Fitting a helical minibinder to the oily surface of a phasin

A long, mostly nonpolar surface poses a particular chemical problem. Burying hydrocarbon away from water is favorable, but oily side chains have little sense of direction, so a binder must match the shape of the surface to settle in one place. The target here, a phasin from Alphaproteobacteria, presented such a site: helices rich in alanine, leucine, phenylalanine and methionine, with polar residues scattered among them.

The target sequence was: MATDKSGFEVPEQMREMAEKSVDQARQAFDEFISVTQKAVSSAEEGATAVQSGASDIQRKSLSYAEENIEAAFGFAQSLVKAKDMEEMSALQQDFMKKQMETLGEQSRELSDRAVKAAQDAGESAKS

The starting design, a minibinder of 63 residues, was: MKDEEDEDYSIYTFLIAIIKFVKRFIINLMKFIARIVADNGGGGPDEEVEEQLRRLEELLEKI

Computed backbone of the complex, before any changes:
Amino acid sequence: MATDKSGFEVPEQMREMAEKSVDQARQAFDEFISVTQKAVSSAEEGATAVQSGASDIQRKSLSYAEENIEAAFGFAQSLVKAKDMEEMSALQQDFMKKQMETLGEQSRELSDRAVKAAQDAGESAKS
Amino acid sequence: MKDEEDEDYSIYTFLIAIIKFVKRFIINLMKFIARIVADNGGGGPDEEVEEQLRRLEELLEKI
């Protein structure tokens, strides 16, 4: 028996629309990533060793951007299902905590690779 | 100025602001990806990547 108050019909319909929109965007994002991965693989097949080194940093950046976008979609999907401020705050805290851990790992990796790439480029320029 | 409707409105406003932030965050990262691919390709923007970027931007802006 559906006796939940009719007063929630508007929020329910908005939530369903938001869920569909996020799902559509997620599907389009998956296609975008697939096309992007093919483009990067094609460029690497024709690349020199120098281009391959720069491509490695860019490939890591692409992978991290993909991970961050997937996390953002998951967060958005959870938010549209939230019923009150308590749930939204808990979801936001969980997302921030996981993203801080992920960002720390990503930033360390990118910084290490960026320093190495700058050292390699600086040696070439100084010569 | 604050009654029960304003509290409910504040919750929706907060949710909308977060979703707009997430949408802009995603779009900026996708544009960053497309630019890296264009630079790496050596021949400029990849047609399939740019088409999917435009499609995704249109979908996100409708949200």

All structures and changes in binding described here were computed, not measured.

The binder met the target with two helices. The first supplied a long stripe of nonpolar side chains from Ile11 to Val37, and the second added residues including Val49, Leu53, Leu56 and Leu60. Each variant was made from, and compared with, the best design so far, called the current lead.

The pair F25A and M30L was predicted to be detrimental to binding relative to the starting design. In the binder's first helix, Phe25 had rested against target Asn68 and Ala72, and Met30 against target Phe32. The variant could not be placed reliably on the target. Cutting an aromatic ring back to a methyl group may have removed useful packing, though either replacement could have been responsible.

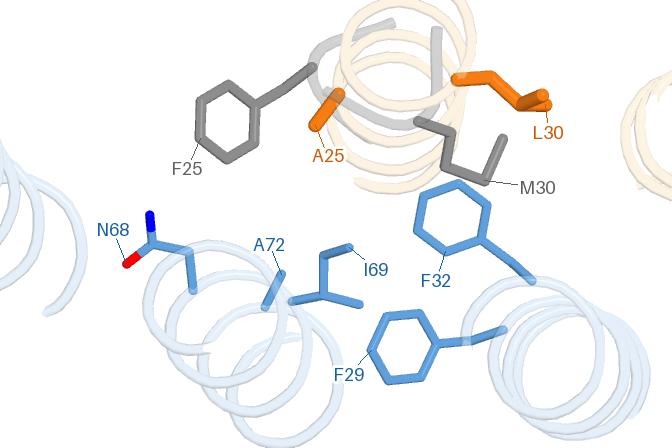
F25A and M30L are shown near target Phe32, Asn68 and Ala72, with old side chains gray, new ones orange and target residues blue. Here and below, any dashes link polar atoms that lie close in one sampled model; the text follows the consensus of the predictions, so the two can differ.

For the F32Y and V37F variant, the predicted strength of binding shrank. The binder's Phe32 had touched target Ser61, and its Val37 had touched target Thr36. Both replacements added bulk, one a hydroxyl group and the other a ring. Crowding was a possible explanation, but no dependable bound structure emerged to confirm it.

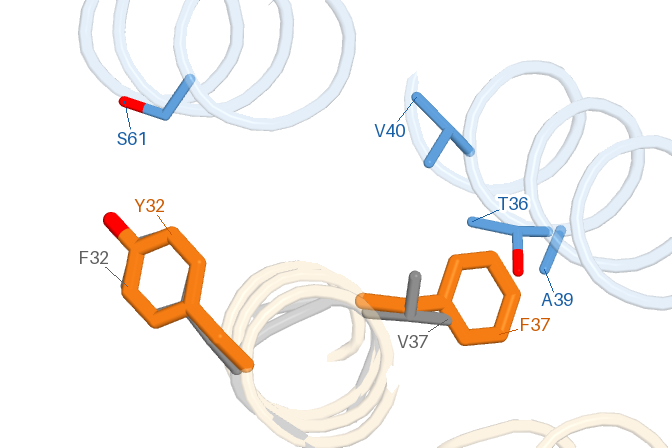
F32Y and V37F are overlaid on the earlier design's pose beside target Thr36, Ala39, Val40 and Ser61.

With I26F and E48K in place, the target was expected to be engaged less well than by the current lead. Binder Ile26 had nestled among target Ile69, Ala72 and Phe73, while Glu48, on the binder's second helix, had lain against target Val35. The new arrangement was uncertain. A rigid ring may have fitted poorly where isoleucine had been, but its effect could not be separated from the charge reversal.

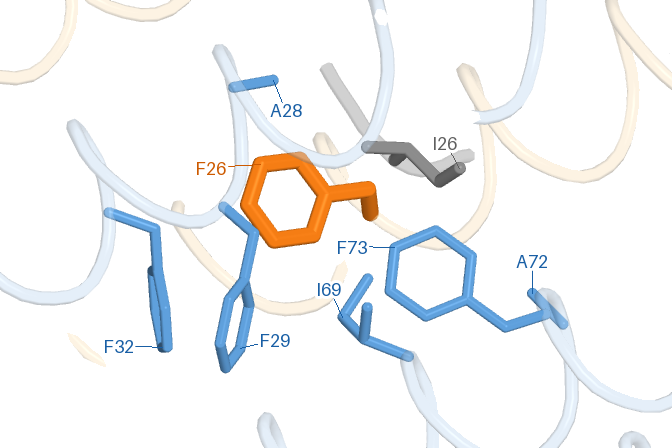
I26F is shown among target residues including Ile69, Ala72 and Phe73.

The binder was next altered by I19L, and its predicted grip tightened. Ile19, in the first helix, had only grazed target Val80, whereas Leu19 settled against target Ala76. Farther along, binder Phe32 gained contact with target Ala65. Leucine is the same size as isoleucine but branches farther from the backbone, so the benefit probably came from shape. This variant became the current lead.

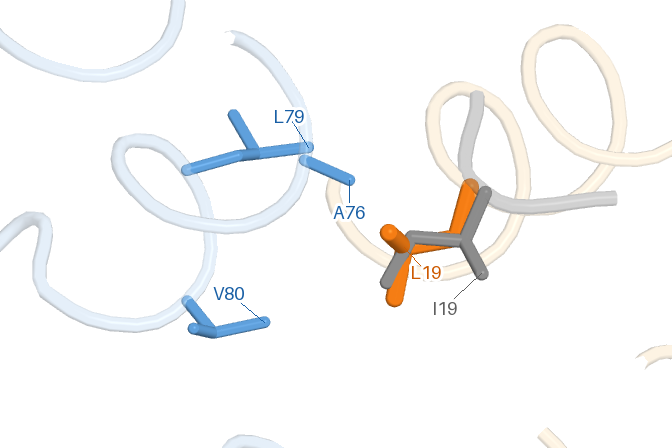
I19L is shown with target Ala76, Leu79 and Val80.

The binder bearing I36T and V37A was predicted to stick far worse than the current lead. Its Ile36 had leaned on target Gln58 and Leu62, and its Val37 on target Thr36. No trustworthy pose was found for the variant. Both replacements stripped hydrocarbon from the same helical turn, which plausibly left that end poorly anchored.

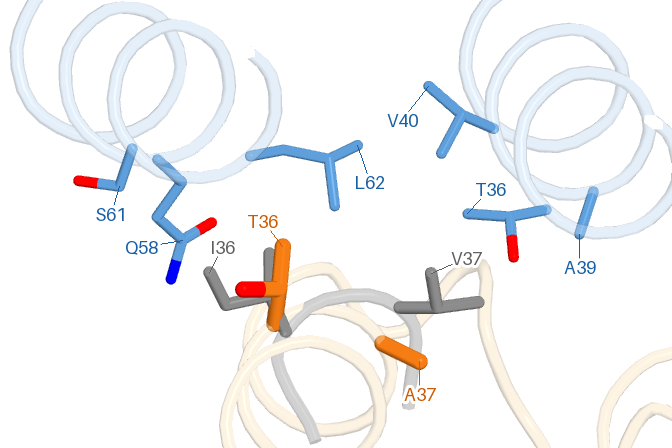
I36T and V37A are overlaid on the earlier pose near target Thr36, Gln58 and Leu62.

Together, D8E and M30A were computed to be beneficial for binding. Binder Asp8 had scarcely reached target Phe8, but glutamate, longer by one carbon, made a hydrogen bond to that residue's backbone. Binder Ala30 still touched target Phe32, suggesting that a methyl group was enough there. On the second helix, Leu53 regained contact with target Phe32, and Leu59 took over from Leu56 against target Ala25. Neither replacement could be credited alone, and both were carried forward.

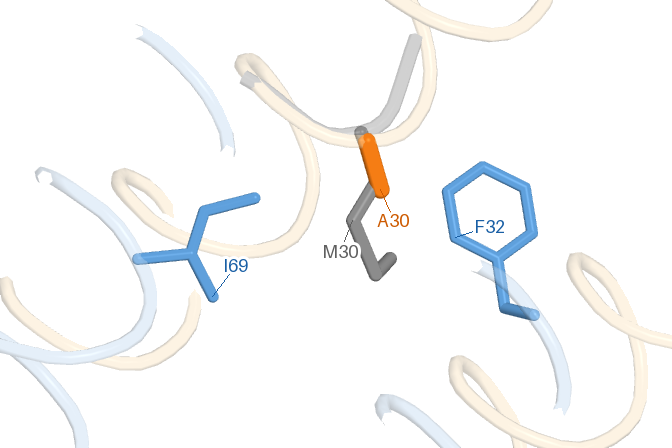
M30A is shown with target Phe32 and Ile69.

For the I33R and V49Q variant, modelled binding strength fell sharply. Binder Ile33 had been surrounded by target Phe32, Thr36, Leu62 and Ala65, and binder Val49 had met target Phe32 and Val35. The variant's position on the target was unresolved. Charged and polar groups pay to leave water, and these largely nonpolar surroundings probably offered little in return.

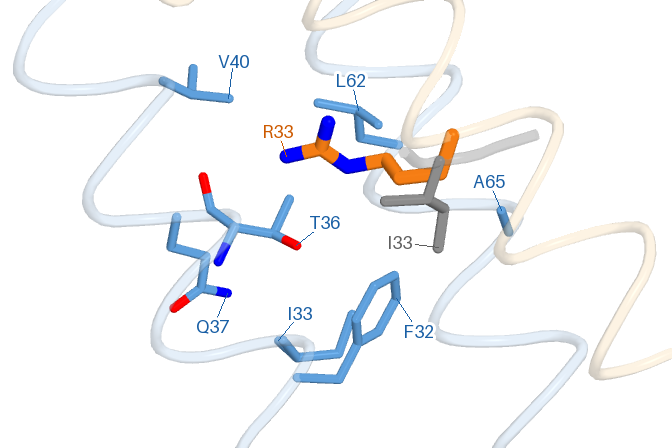
I33R is overlaid on the earlier pose among target Phe32, Thr36, Leu62 and Ala65.

With I33L and L60M, the target was predicted to be engaged far less well than by the current lead. Binder Leu33 kept target Phe32, Leu62 and Ala65 but lost Thr36, while Met60, on the second helix, retained leucine's contacts with target Ala25 and Phe73. So small a change in contacts did not fully explain so large a loss. Isoleucine's branching may have mattered, as may methionine's greater flexibility.

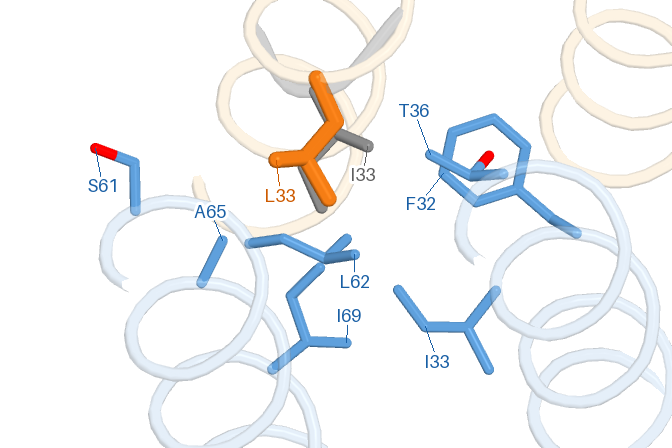
I33L is shown with target Phe32, Thr36, Leu62 and Ala65.

The single replacement A30R greatly loosened the binder's computed grip. Ala30 had sat against target Phe32, and with arginine there, no convincing complex was obtained. Methionine and alanine had both been accommodated, so the likely difficulty was putting a long, charged side chain against a closely packed nonpolar patch.

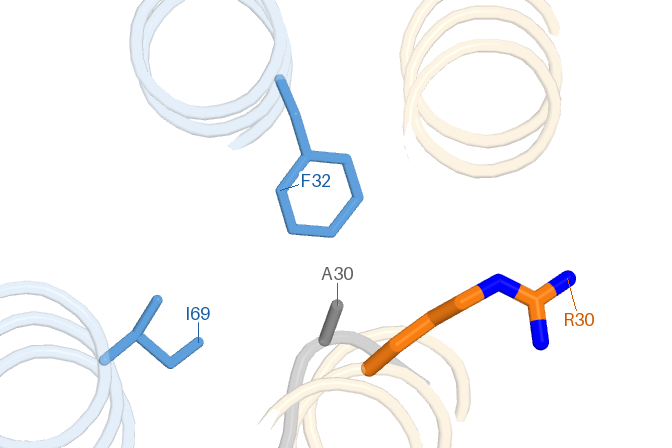
A30R is overlaid on the earlier pose beside target Phe32 and Ile69.

The binder bearing L60F was expected to stick less well than the current lead. Phe60 touched target Ala25 and Phe73 just as leucine had, and binder Tyr12 even gained contact with target Met14. The contacts therefore did not account for the decline. The flat ring may simply have matched the space less closely.

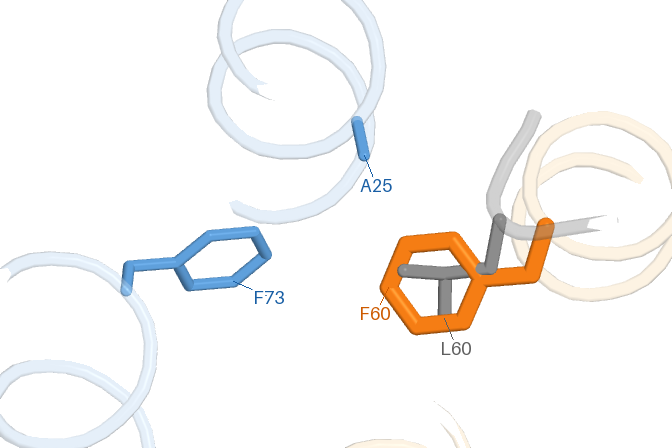
L60F is shown with target Ala25 and Phe73.

E7N was predicted to be neutral for binding. Near the start of the binder's first helix, Glu7 had only brushed target Met85, and Asn7 made similarly faint contact with target Phe8 and Met85. This position seemed too peripheral for the loss of charge to matter, and the replacement was not kept.

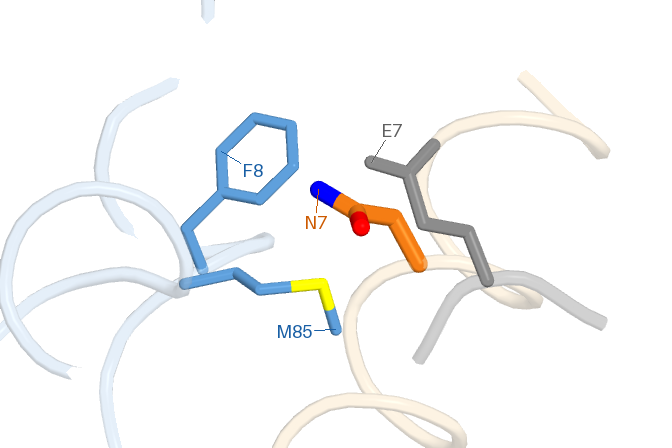
E7N is shown with target Phe8 and Met85.

For the F14R and L59A variant, predicted binding strength grew. Binder Arg14 lay against target Met85 and Met88 as phenylalanine had, perhaps using its hydrocarbon stem while leaving its charge in water. Binder Ala59 kept target Ala25 but gave up Gln24. Elsewhere, binder Glu8, Tyr12 and Leu15 gained target Pro11, Met14 and Val80, respectively, while binder Ile11 and Leu15 lost target Met88 and binder Val49 lost target Phe32. This reshuffling pointed to no single cause. Both replacements joined the current lead.

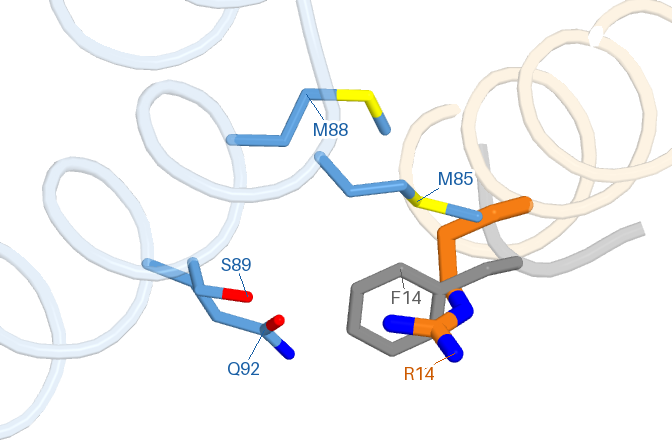
F14R is shown with target Met85, Met88, Ser89 and Gln92.

With E8D and L56Q in place, modelled engagement of the target was far poorer. Binder Glu8 had rested on target Phe8 and Pro11, which the shorter aspartate hardly reached. Binder Leu56 had covered target Ala28 and Phe29, whereas Gln56 lost Ala28, stayed against Phe29 and formed a hydrogen bond to its backbone. That bond apparently did not repay the lost packing and the cost of drawing an amide out of water.

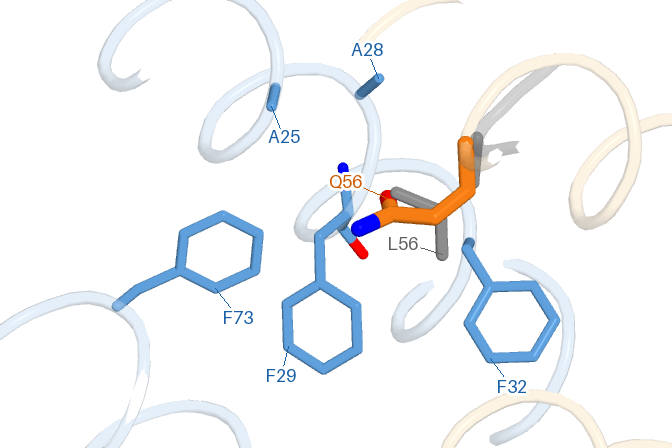
L56Q is shown among target Ala25, Ala28, Phe29, Phe32 and Phe73.

The binder was altered by L53V and L60H, and its predicted grip became much looser. These second-helix leucines had met target aromatic rings, Leu53 at Phe32 and Leu60 at Phe73 along with Ala25. The variant had no well-defined placement. Shortening one side chain and making the other polar could each have weakened this hydrophobic face.

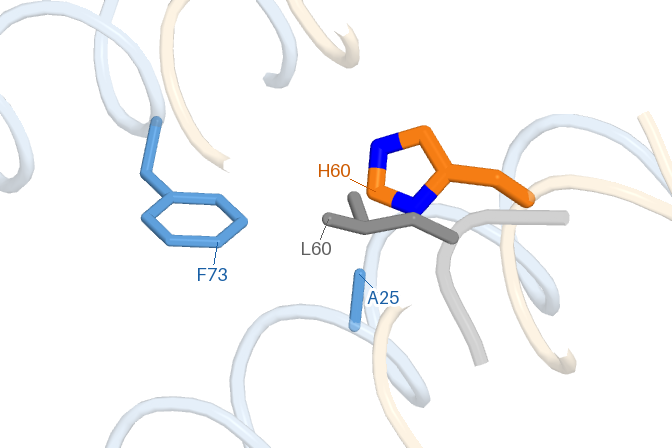
L60H is shown with target Ala25 and Phe73.

The binder bearing I11F, V22A and N40K was computed to stick better than the current lead. Its Ile11 had touched target Met85, whereas Phe11 spread across target Lys83, Asp84, Met85 and Met88. At the helix's other end, Asn40 had only skimmed target Ala43 and Gln58 in the current lead. Lys40 lay along target Val40 and Gln58, formed a salt bridge with Glu44, and made hydrogen bonds to Ser55 and Gln58.

Binder Ala22, by contrast, largely surrendered valine's contacts with target Ala72 and Phe75. Binder Phe21 picked up target Met96, and binder Leu15 traded target Val80 for Met88. The gains at the helix ends plausibly drove the improvement, although no replacement was tested separately. All three were carried forward.

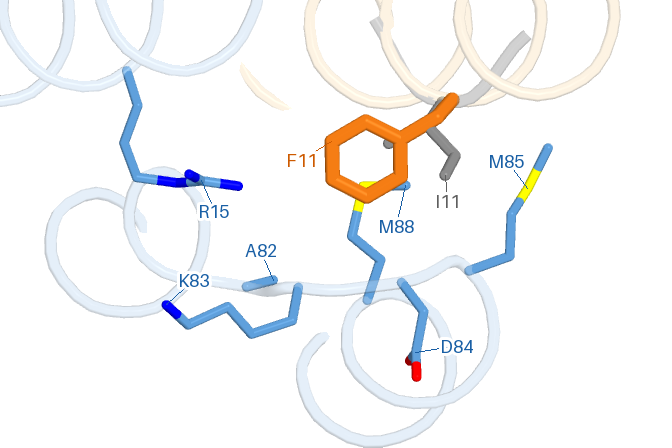
I11F is shown with target Lys83, Asp84, Met85 and Met88.

The pair V37F and R55K was predicted to be highly detrimental to binding. Binder Phe37 kept valine's contact with target Thr36 and added Ala39 and Val40, while binder Lys55, like the arginine before it, hardly met target Ala28. However, binder Lys40 lost both target Val40 and its salt bridge to Glu44, and binder Tyr12 lost target Met14. The ring may have won its contacts by displacing a more useful neighbor. The current lead was retained.

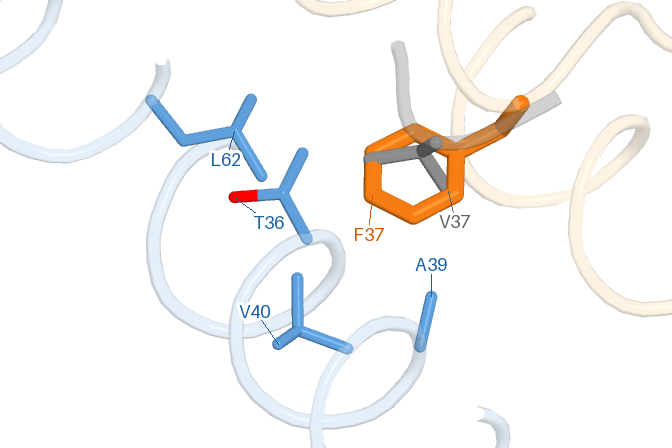
V37F is shown with target Thr36, Ala39, Val40 and Leu62.

The best design overall carried D8E, I11F, F14R, I19L, V22A, M30A, N40K and L59A. Its interface was modelled with confidence, and it was predicted to bind far better than the starting design.

Its sequence was: MKDEEDEEYSFYTRLIAILKFAKRFIINLAKFIARIVADKGGGGPDEEVEEQLRRLEEALEKI

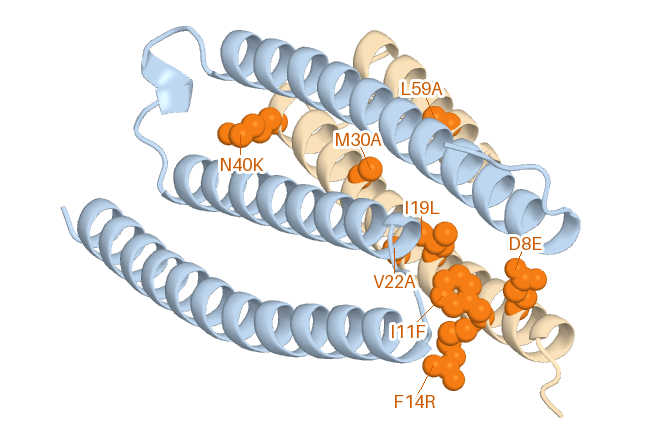
The whole final complex is shown with the target pale blue, the binder pale orange and the side chains that differ from the start as orange spheres.

For this target, the predictions favored a binder with a closely fitted nonpolar face. Leu15, Ile18, Leu19, Phe25, Ile26, Leu29, Phe32, Ile33, Ile36 and Val37 carried it on the first helix, supported by Val49, Leu53, Leu56 and Leu60 on the second. Single replacements gave the clearest preferences: leucine over isoleucine at binder position 19, alanine over arginine at 30, and leucine over phenylalanine at 60. Evidence from combined replacements favored glutamate at 8, an aromatic ring at 11 and a lysine at 40 within reach of target Glu44, and it allowed arginine at 14 and alanine at 22 and 59.

The predictions disfavored variants that put charged or polar groups at binder positions 30, 33, 36, 49, 56 or 60, added rings at 26, 37 or 60, or removed the ring at 25, though most of those replacements had a companion. They pointed toward keeping the center nonpolar and closely matched in shape, and adding reach and polar interactions toward the ends of the first helix.